User: The target is a PadR family transcriptional regulator from the Terrabacteria group, possibly one domain of it.
Target: MEGAVTGGDARARTWSAPCQPKNFLRPCLLLLLDEQPDYGYELRDRLSHFSGTHWDAGTIYRVLNAMEDEGLVASRWEPSPSGPQRRRYEMTADGRAVLTHWARGLEEVRGLLIGFLERYERDRLAHIRAEAPSSNGVAAHPG
Starting antibody Fv, VH and VL, each numbered straight along its chain: VH: EVQLQESGTELVKPGASVKISCKASGYTFTFDQIHWVKQRPEQGLEWIGYILTNDGRTKYNEKFKVKATLTADQSSSTAYMQLNSLTSEDSAVYFCKRLPLFGPPGDYWGQGTTLTVSS VL: DIELTQSPSSLSASLGGKVTITCKASQDDDIYIGWYQHKPGKGPRLLIHYTEILYPGIPSRFRGSGSGRDYSFSISNLEGGDIATYYCLQMSSPHTFGGGTKLEIK

Here is the predicted structure of the unmutated complex.
Amino acid sequence: MEGAVTGGDARARTWSAPCQPKNFLRPCLLLLLDEQPDYGYELRDRLSHFSGTHWDAGTIYRVLNAMEDEGLVASRWEPSPSGPQRRRYEMTADGRAVLTHWARGLEEVRGLLIGFLERYERDRLAHIRAEAPSSNGVAAHPG
Amino acid sequence: EVQLQESGTELVKPGASVKISCKASGYTFTFDQIHWVKQRPEQGLEWIGYILTNDGRTKYNEKFKVKATLTADQSSSTAYMQLNSLTSEDSAVYFCKRLPLFGPPGDYWGQGTTLTVSS
Amino acid sequence: DIELTQSPSSLSASLGGKVTITCKASQDDDIYIGWYQHKPGKGPRLLIHYTEILYPGIPSRFRGSGSGRDYSFSISNLEGGDIATYYCLQMSSPHTFGGGTKLEIK
Repeated sequence: MEGAVTGGDARARTWSAPCQPKNFLRPCLLLLLDEQPDYGYELRDRLSHFSGTHWDAGTIYRVLNAMEDEGLVASRWEPSPSGPQRRRYEMTADGRAVLTHWARGLEEVRGLLIGFLERYERDRLAHIRAEAPSSNGVAAHPG
Repeated sequence: EVQLQESGTELVKPGASVKISCKASGYTFTFDQIHWVKQRPEQGLEWIGYILTNDGRTKYNEKFKVKATLTADQSSSTAYMQLNSLTSEDSAVYFCKRLPLFGPPGDYWGQGTTLTVSS
Repeated sequence: DIELTQSPSSLSASLGGKVTITCKASQDDDIYIGWYQHKPGKGPRLLIHYTEILYPGIPSRFRGSGSGRDYSFSISNLEGGDIATYYCLQMSSPHTFGGGTKLEIK
């Protein structure tokens, strides 16, 4: 559940669920870019909607820069009519291959989670069923 | 067919500079990372840096930031690496490598440039 | 910098056999490994990228896997054309290579 936290972060930015995949920010950003190329600040906003948490801007840009170094995203600076130039990111063909790979792995994890929860529920129901006959031994219940 | 053709063998004196070329053919520079790699028999392979052919942005391995200068010329479809203040430690084979950012993926390497620095 | 310790430095194997090469990283930072084949007189050739993704056009008898600090690469059904030196490469900046593994086939 712990994400990588730099010493400079002022807020918690972990995912709310304890079982999130390791390094999940990368495929999330790739998915958002596959839907629509965008600027870093818009990606941060879109990611916050997706995840239900706020993300540190420095963390988002560090991951985008790492993915650009790896050739998974590309960027270019664009003029802005009223402010500094903006950096627009797009997913590359290699980035799509990585996203597809992640999606396949997540499908496998989903299958495991479904199986786990089905077995958990059967076990829980078995314990409930085993306790129902003991209700005829009334003195055992108050304890 | 996409090919990268590097400069051939270079023999230079210590203290000089050299400019190694990497010419792309069969494809026009659009949006590529052109990476440079140094090979020495006992030290193996070392990554030097890359240049983005669309706007000239560079990223360097800190070890090479003073030694190497990367440039690219879209009109000639050629990337360049200039090595300065040459010493015997710079004697090596230098490869360029293309990583396309848009269009079909591909892994393309030049044939290598052998640089010998001697008195 | 992340250092890669590649093992073994050389291998000898039989046609049709299987070999495994390992690459150990100095840090556990969720690094991603590329595997390259290098033959004399030619540039390197990318076989596996992003640890386990087979590069287009590469036969499925090449495999990559690993996580954390420990990565491996295997070649099944060895062919004479597999005689080469193999390198792992990690993609964090600065990019760094393993020391290489020379494969001979008897």
Every structure and binding effect discussed here is computed, not measured. The first candidate pairs two swaps, VH L101->I in CDR-H3 and VL D30->N in CDR-L1. How does it fare against the start?

Advisor: It comes out behind in the prediction, so the start remains the running best. VH I101 keeps the contacts of L101, resting against target A74 and T92. VL D30 lies against target N23; N30 adds a hydrogen bond there and also touches R26. The contacts therefore don't explain the drop. One possible reason is that N30 gives up a negative charge close to basic R26, but the two swaps aren't separated.

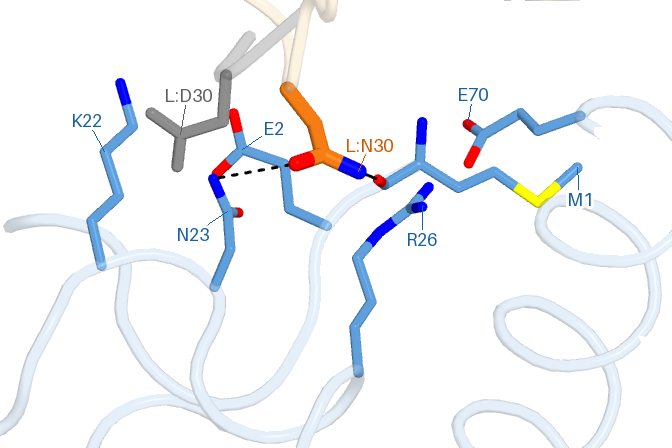
Close-up of VL D30->N, with the old side chain in gray, the new one in orange and target residues, including K22, N23 and R26, in blue. In every panel, a dashed line is a polar contact in that particular model; the text follows the consensus of the predictions, so the two can differ.

User: Next is one swap near the end of CDR-H3, VH D107->Y. What does a tyrosine do there?

Advisor: Predicted affinity is higher, and D107->Y is carried forward in the new running best. D107 makes no steady contact with the target, whereas Y107 hydrogen-bonds to target D94 and packs against it. A likely reason is that the swap removes an acid from the neighborhood of another acid and supplies a polar aromatic ring instead. Nearby contacts shift too: VH F31 gains A74 and F102 gains T92, while L101 loses A74 and P105 loses A93.

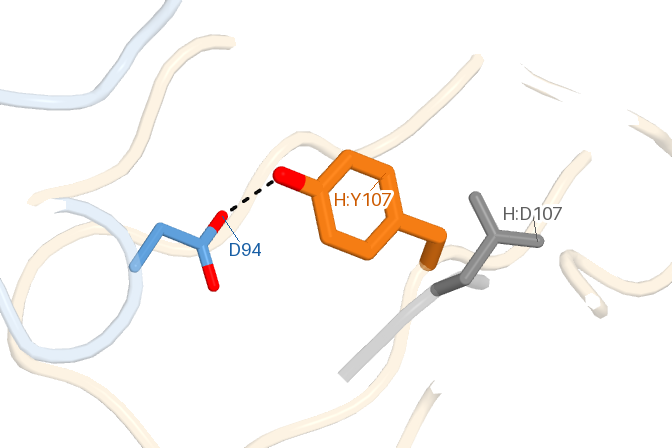
Close-up of VH D107->Y beside target D94.

User: With Y107 in place, what about VH P100->R, also in CDR-H3? P100 sits near D94, so could a positive charge help?

Advisor: The calculation sees practically no difference, and P100 stays. It only grazes target D94, and R100 finds no steady partner at all. VL H49 does settle against D94, without a visible benefit. Opposite charge probably counts for little here because the modelled arginine never engages the acid.

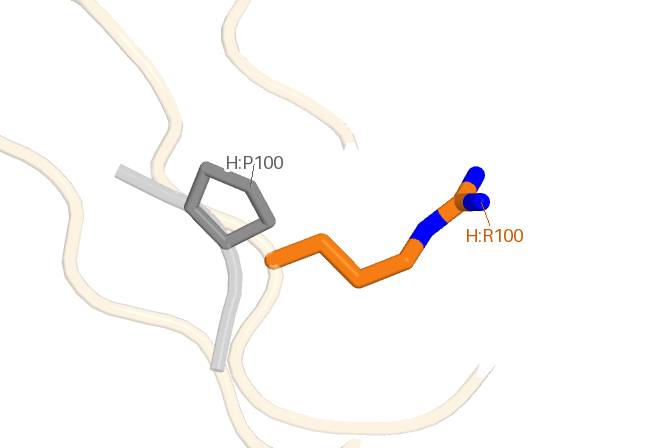
Close-up of VH P100->R, where no target residue is close enough to be drawn.

User: The next candidate combines VH N54->H in CDR-H2 with VH G103->S in CDR-H3. Does either loop gain a grip?

Advisor: Hardly, and predicted affinity is level with the running best, so neither swap is kept. N54 lightly touches target R76; H54 lightly touches R76 and S75. Position 103 has no steady contact as glycine or as serine. VH L99 gains packing on G71, but the overall prediction doesn't move. Both positions look peripheral in this pairing.

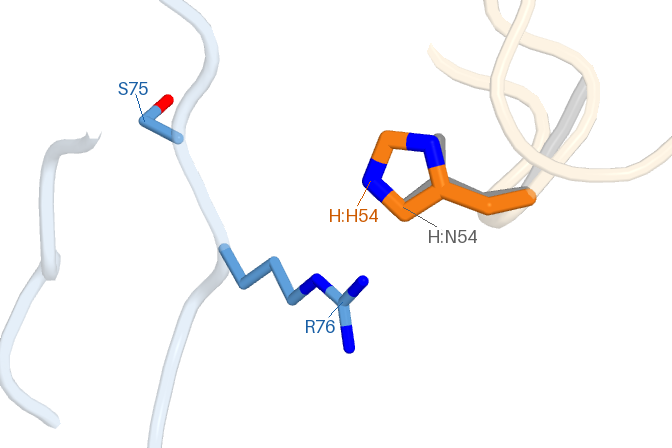
Close-up of VH N54->H near target S75 and R76.

User: Now VH R57->M in CDR-H2 together with VH L101->Q in CDR-H3. What happens when both side chains change character?

Advisor: The pair is much less likely to bind, by the model, and is dropped. R57 forms a salt bridge with target E68 and hydrogen bonds to the side chain and backbone of S75, despite lying near the like-charged R87. M57 merely brushes W77. L101 packs on G71 and T92, while Q101 packs on A74 instead. Methionine cannot replace a charged, hydrogen-bonding side chain, which probably accounts for much of the fall, though L101->Q may contribute.

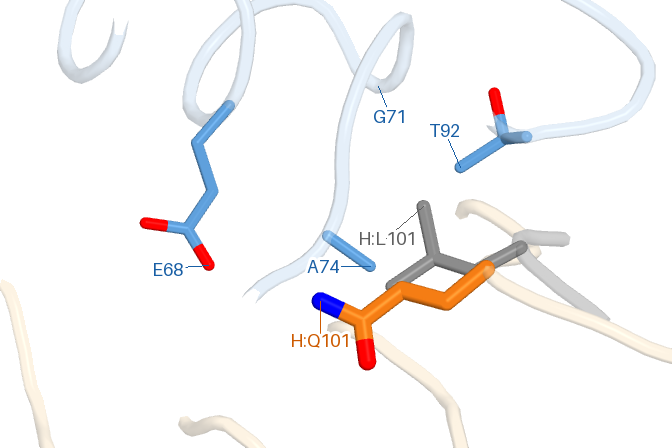
Close-up of VH L101->Q among target G71, A74 and T92.

User: Turning to the light chain, VL Y32->E in CDR-L1 puts an acid where a tyrosine was. How does that rank?

Advisor: It is strongly disfavored by the calculation, and Y32 stays. The tyrosine lightly touches target N23, R26 and E70. With E32 the model gives no binding pose it can trust, so there are no new contacts to compare. A plausible reason is the loss of an aromatic ring combined with a negative charge placed near E70; R26 close by evidently doesn't compensate.

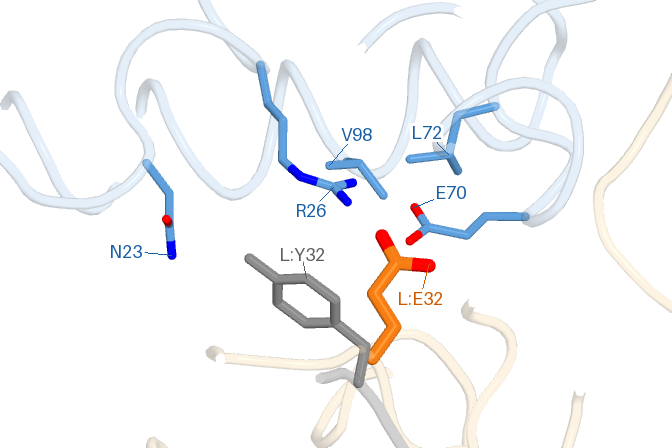
Close-up of VL Y32->E, laid onto the earlier design's pose, near target N23, R26 and E70.

User: The next candidate has VH R57->Q and, in the light-chain framework, VL H49->R. Glutamine is still polar, and R49 would face D94. Is that a fair trade?

Advisor: Not in the prediction, where it falls far behind the running best. R49 does form a salt bridge with target D94, which H49 only grazed. But Q57 loses the salt bridge to E68 and both bonds to S75, and is left brushing W77. The likeliest reading is that polarity without charge is too little at position 57, and that the new D94 contact doesn't repay the loss.

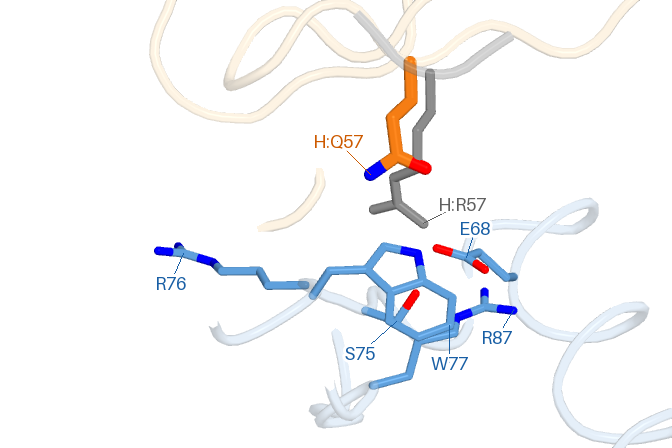
Close-up of VH R57->Q, with target E68, S75 and W77 among the residues drawn.

User: Two CDR-H3 leucines change next: VH L99->I and VH L101->Q. R57 is untouched this time. What does the model say?

Advisor: Predicted affinity is lower, though the fall is smaller than in the earlier candidate that joined L101->Q to R57->M. L99 lightly touches target D69, E70 and G71; I99 keeps only G71. Q101 again trades G71 and T92 for A74, and VH F31 loses its packing on A74. A polar side chain probably suits this spot less well than leucine, but L99->I could share the blame.

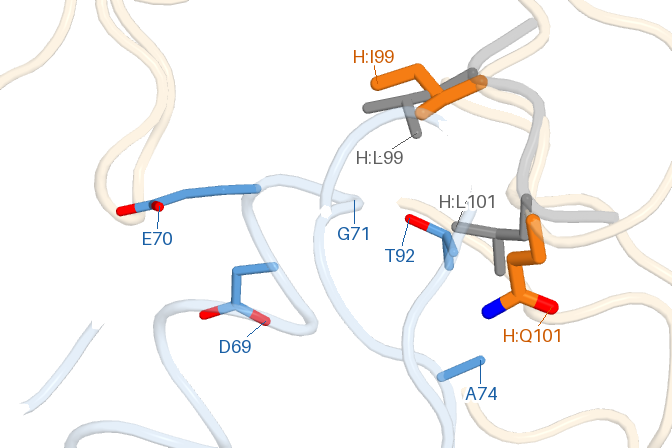
Close-up of VH L99->I and L101->Q near target G71, A74 and T92.

User: What if CDR-H3 gets bulkier, with VH L99->F and VH F102->W?

Advisor: This candidate is far less likely to bind, by the model. F99 actually gains packing on target E70 and G71. W102 keeps A74 and E90 but loses T92, and VL Y50 loses its packing on L72. Perhaps the added bulk disturbs neighboring contacts; which swap does more harm is unresolved.

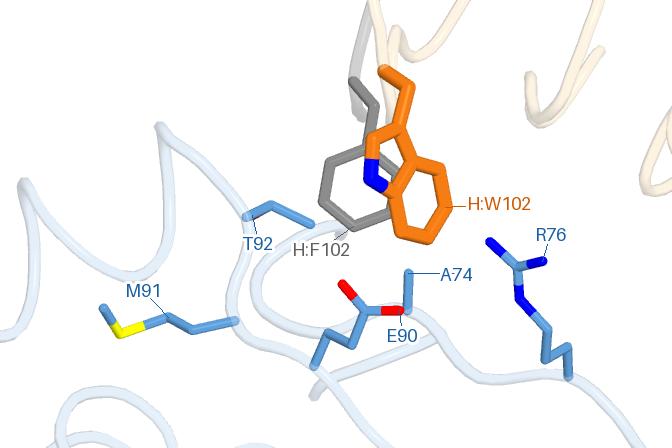
Close-up of VH F102->W around target A74, E90 and T92.

User: VH G103->S returns, now paired with VL H49->N in the framework. Is there any change?

Advisor: Yes, the pair is favored by the calculation and both swaps are carried forward, joining VH Y107 in the new running best. The direct contacts say little about why: S103 touches nothing steadily, and N49 only grazes target D94, as H49 did. VH L99 gains packing on G71, but it did so in the earlier G103->S candidate without a gain. That might point to N49, yet it was never tried alone.

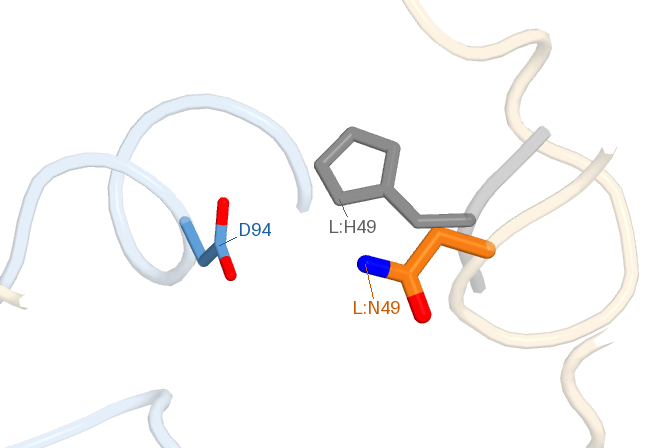
Close-up of VL H49->N beside target D94.

User: On this updated design, two CDR-H2 positions become histidine: VH Y50->H and VH R57->H. Can histidine cover both roles?

Advisor: It can't in the model, and the candidate comes out far behind. VH Y50 hydrogen-bonds to target D69 and packs on it, and R57 holds E68 and S75. Neither histidine makes a steady contact, and VL Y50 also loses packing on E70. The smaller side chains probably fail to reach these partners, though the two losses can't be weighed separately.

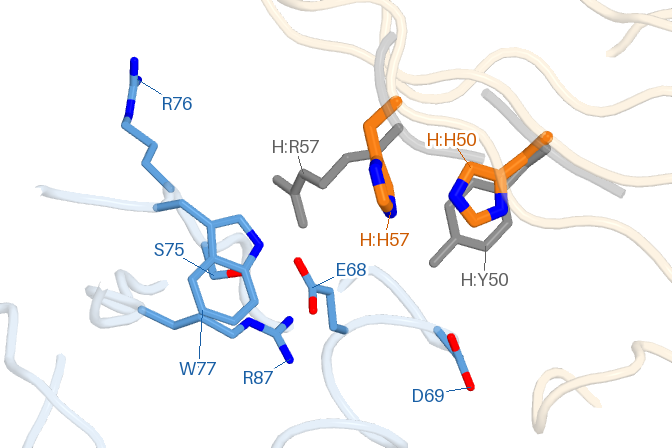
Close-up of VH Y50->H and R57->H near target E68, D69 and S75.

User: Then take VH Y50 alone, as Y50->R. Wouldn't an arginine suit D69?

Advisor: It pairs with D69, but the candidate still ranks below the running best. R50 forms a salt bridge with target D69 in place of tyrosine's hydrogen bond and packing, and VH K59 adds packing there. Since K59 already has a salt bridge to D69, a second positive charge may add less than the aromatic ring provided.

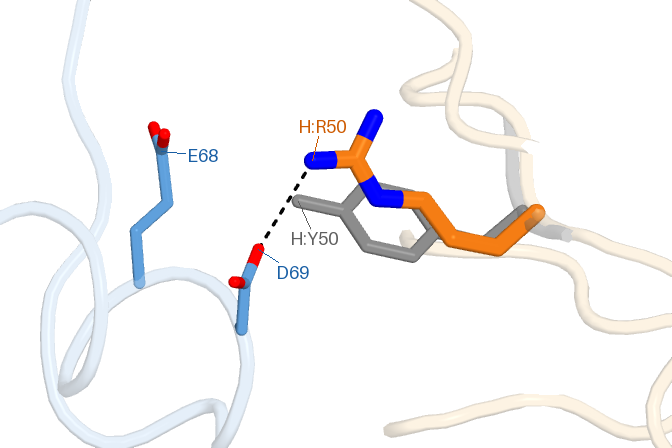
Close-up of VH Y50->R near target E68 and D69.

User: Back in CDR-H3, the next candidate joins VH P100->K with VH F102->W. How does it compare?

Advisor: Predicted affinity drops again, and the running best is unchanged. K100 finds no steady contact, while W102 keeps all of F102's partners: target A74, E90 and T92. Other contacts come and go: VH K59, VH P105 and VL E52 gain packing, while VH F31 loses A74 and VH L99 loses G71. The tally doesn't explain the result; tryptophan's extra size may be poorly accommodated.

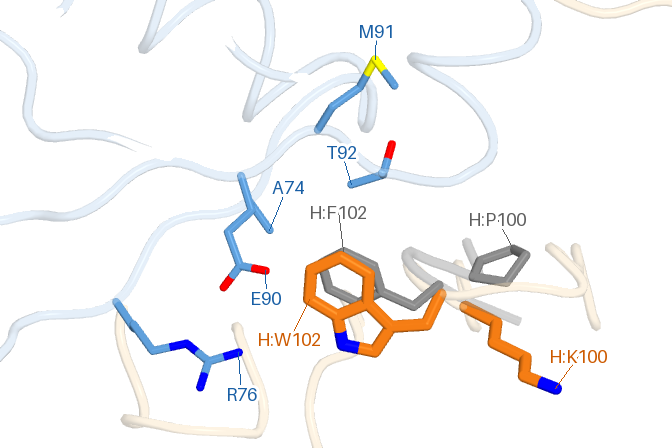
Close-up of VH F102->W around target A74, E90 and T92.

User: And VL Y50->D in CDR-L2, an acid in place of the light chain's own Y50?

Advisor: Predicted affinity is much lower, so the tyrosine stays. VL Y50 packs on target E70, L72, D94 and V98, and hydrogen-bonds to D94 and to the backbone of E70. For D50 the model finds no dependable pose. The likely trouble is a small acid facing E70 and D94, with the ring's broad contact gone.

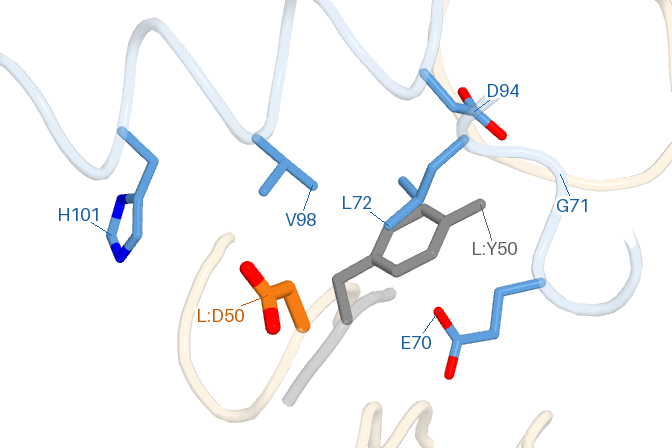
Close-up of VL Y50->D, laid onto the earlier design's pose, near target E70, L72, D94 and V98.

User: Which design is the overall best, then?

Advisor: It is the one carrying VH G103->S, VH D107->Y and VL H49->N. Its predicted affinity is far higher than the start's, and its modelled interface is confident.
Best design, VH and VL: VH: EVQLQESGTELVKPGASVKISCKASGYTFTFDQIHWVKQRPEQGLEWIGYILTNDGRTKYNEKFKVKATLTADQSSSTAYMQLNSLTSEDSAVYFCKRLPLFSPPGYYWGQGTTLTVSS VL: DIELTQSPSSLSASLGGKVTITCKASQDDDIYIGWYQHKPGKGPRLLINYTEILYPGIPSRFRGSGSGRDYSFSISNLEGGDIATYYCLQMSSPHTFGGGTKLEIK

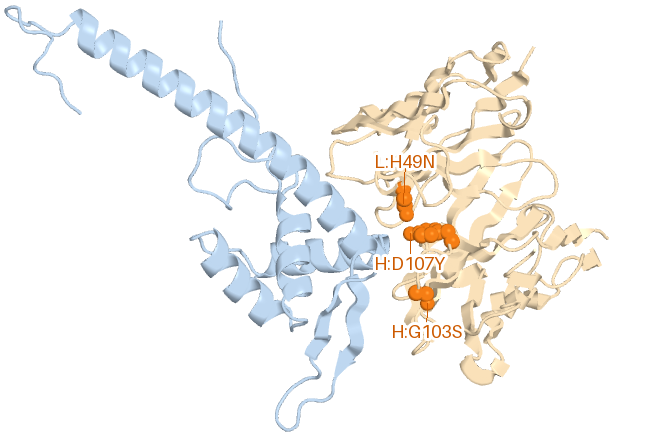
The whole final complex, with the target in pale blue, the binder in pale orange and the side chains that differ from the start as orange spheres.

User: What does this target want from a binder?

Advisor: The predictions favor positive charge and aromatic rings facing its acidic patch. VH R57 should stay arginine, to hold E68 and S75: methionine, glutamine and histidine all came with large losses, though always alongside another swap. VH K59 covers D69, and VH Y50 works beside it better than arginine does. VH Y107 suits D94 better than an acid.

In the light chain, Y32 and Y50 should keep their rings, and acids there are best avoided. D28 and D30 face basic K22 and R26, so negative charge fits at those positions; D30->N lost ground, but only in a pair.

In CDR-H3, the safer choices are leucine at 101 and phenylalanine at 102, packing around A74 and T92. Glutamine at 101 and tryptophan at 102 appeared only in losing pairs, so that advice is tentative. P100 tolerates arginine without gaining from it. S103 and VL N49 are worth keeping together, since their separate effects remain unknown. A new contact, even a salt bridge, is no guarantee of a better prediction if it costs an established one.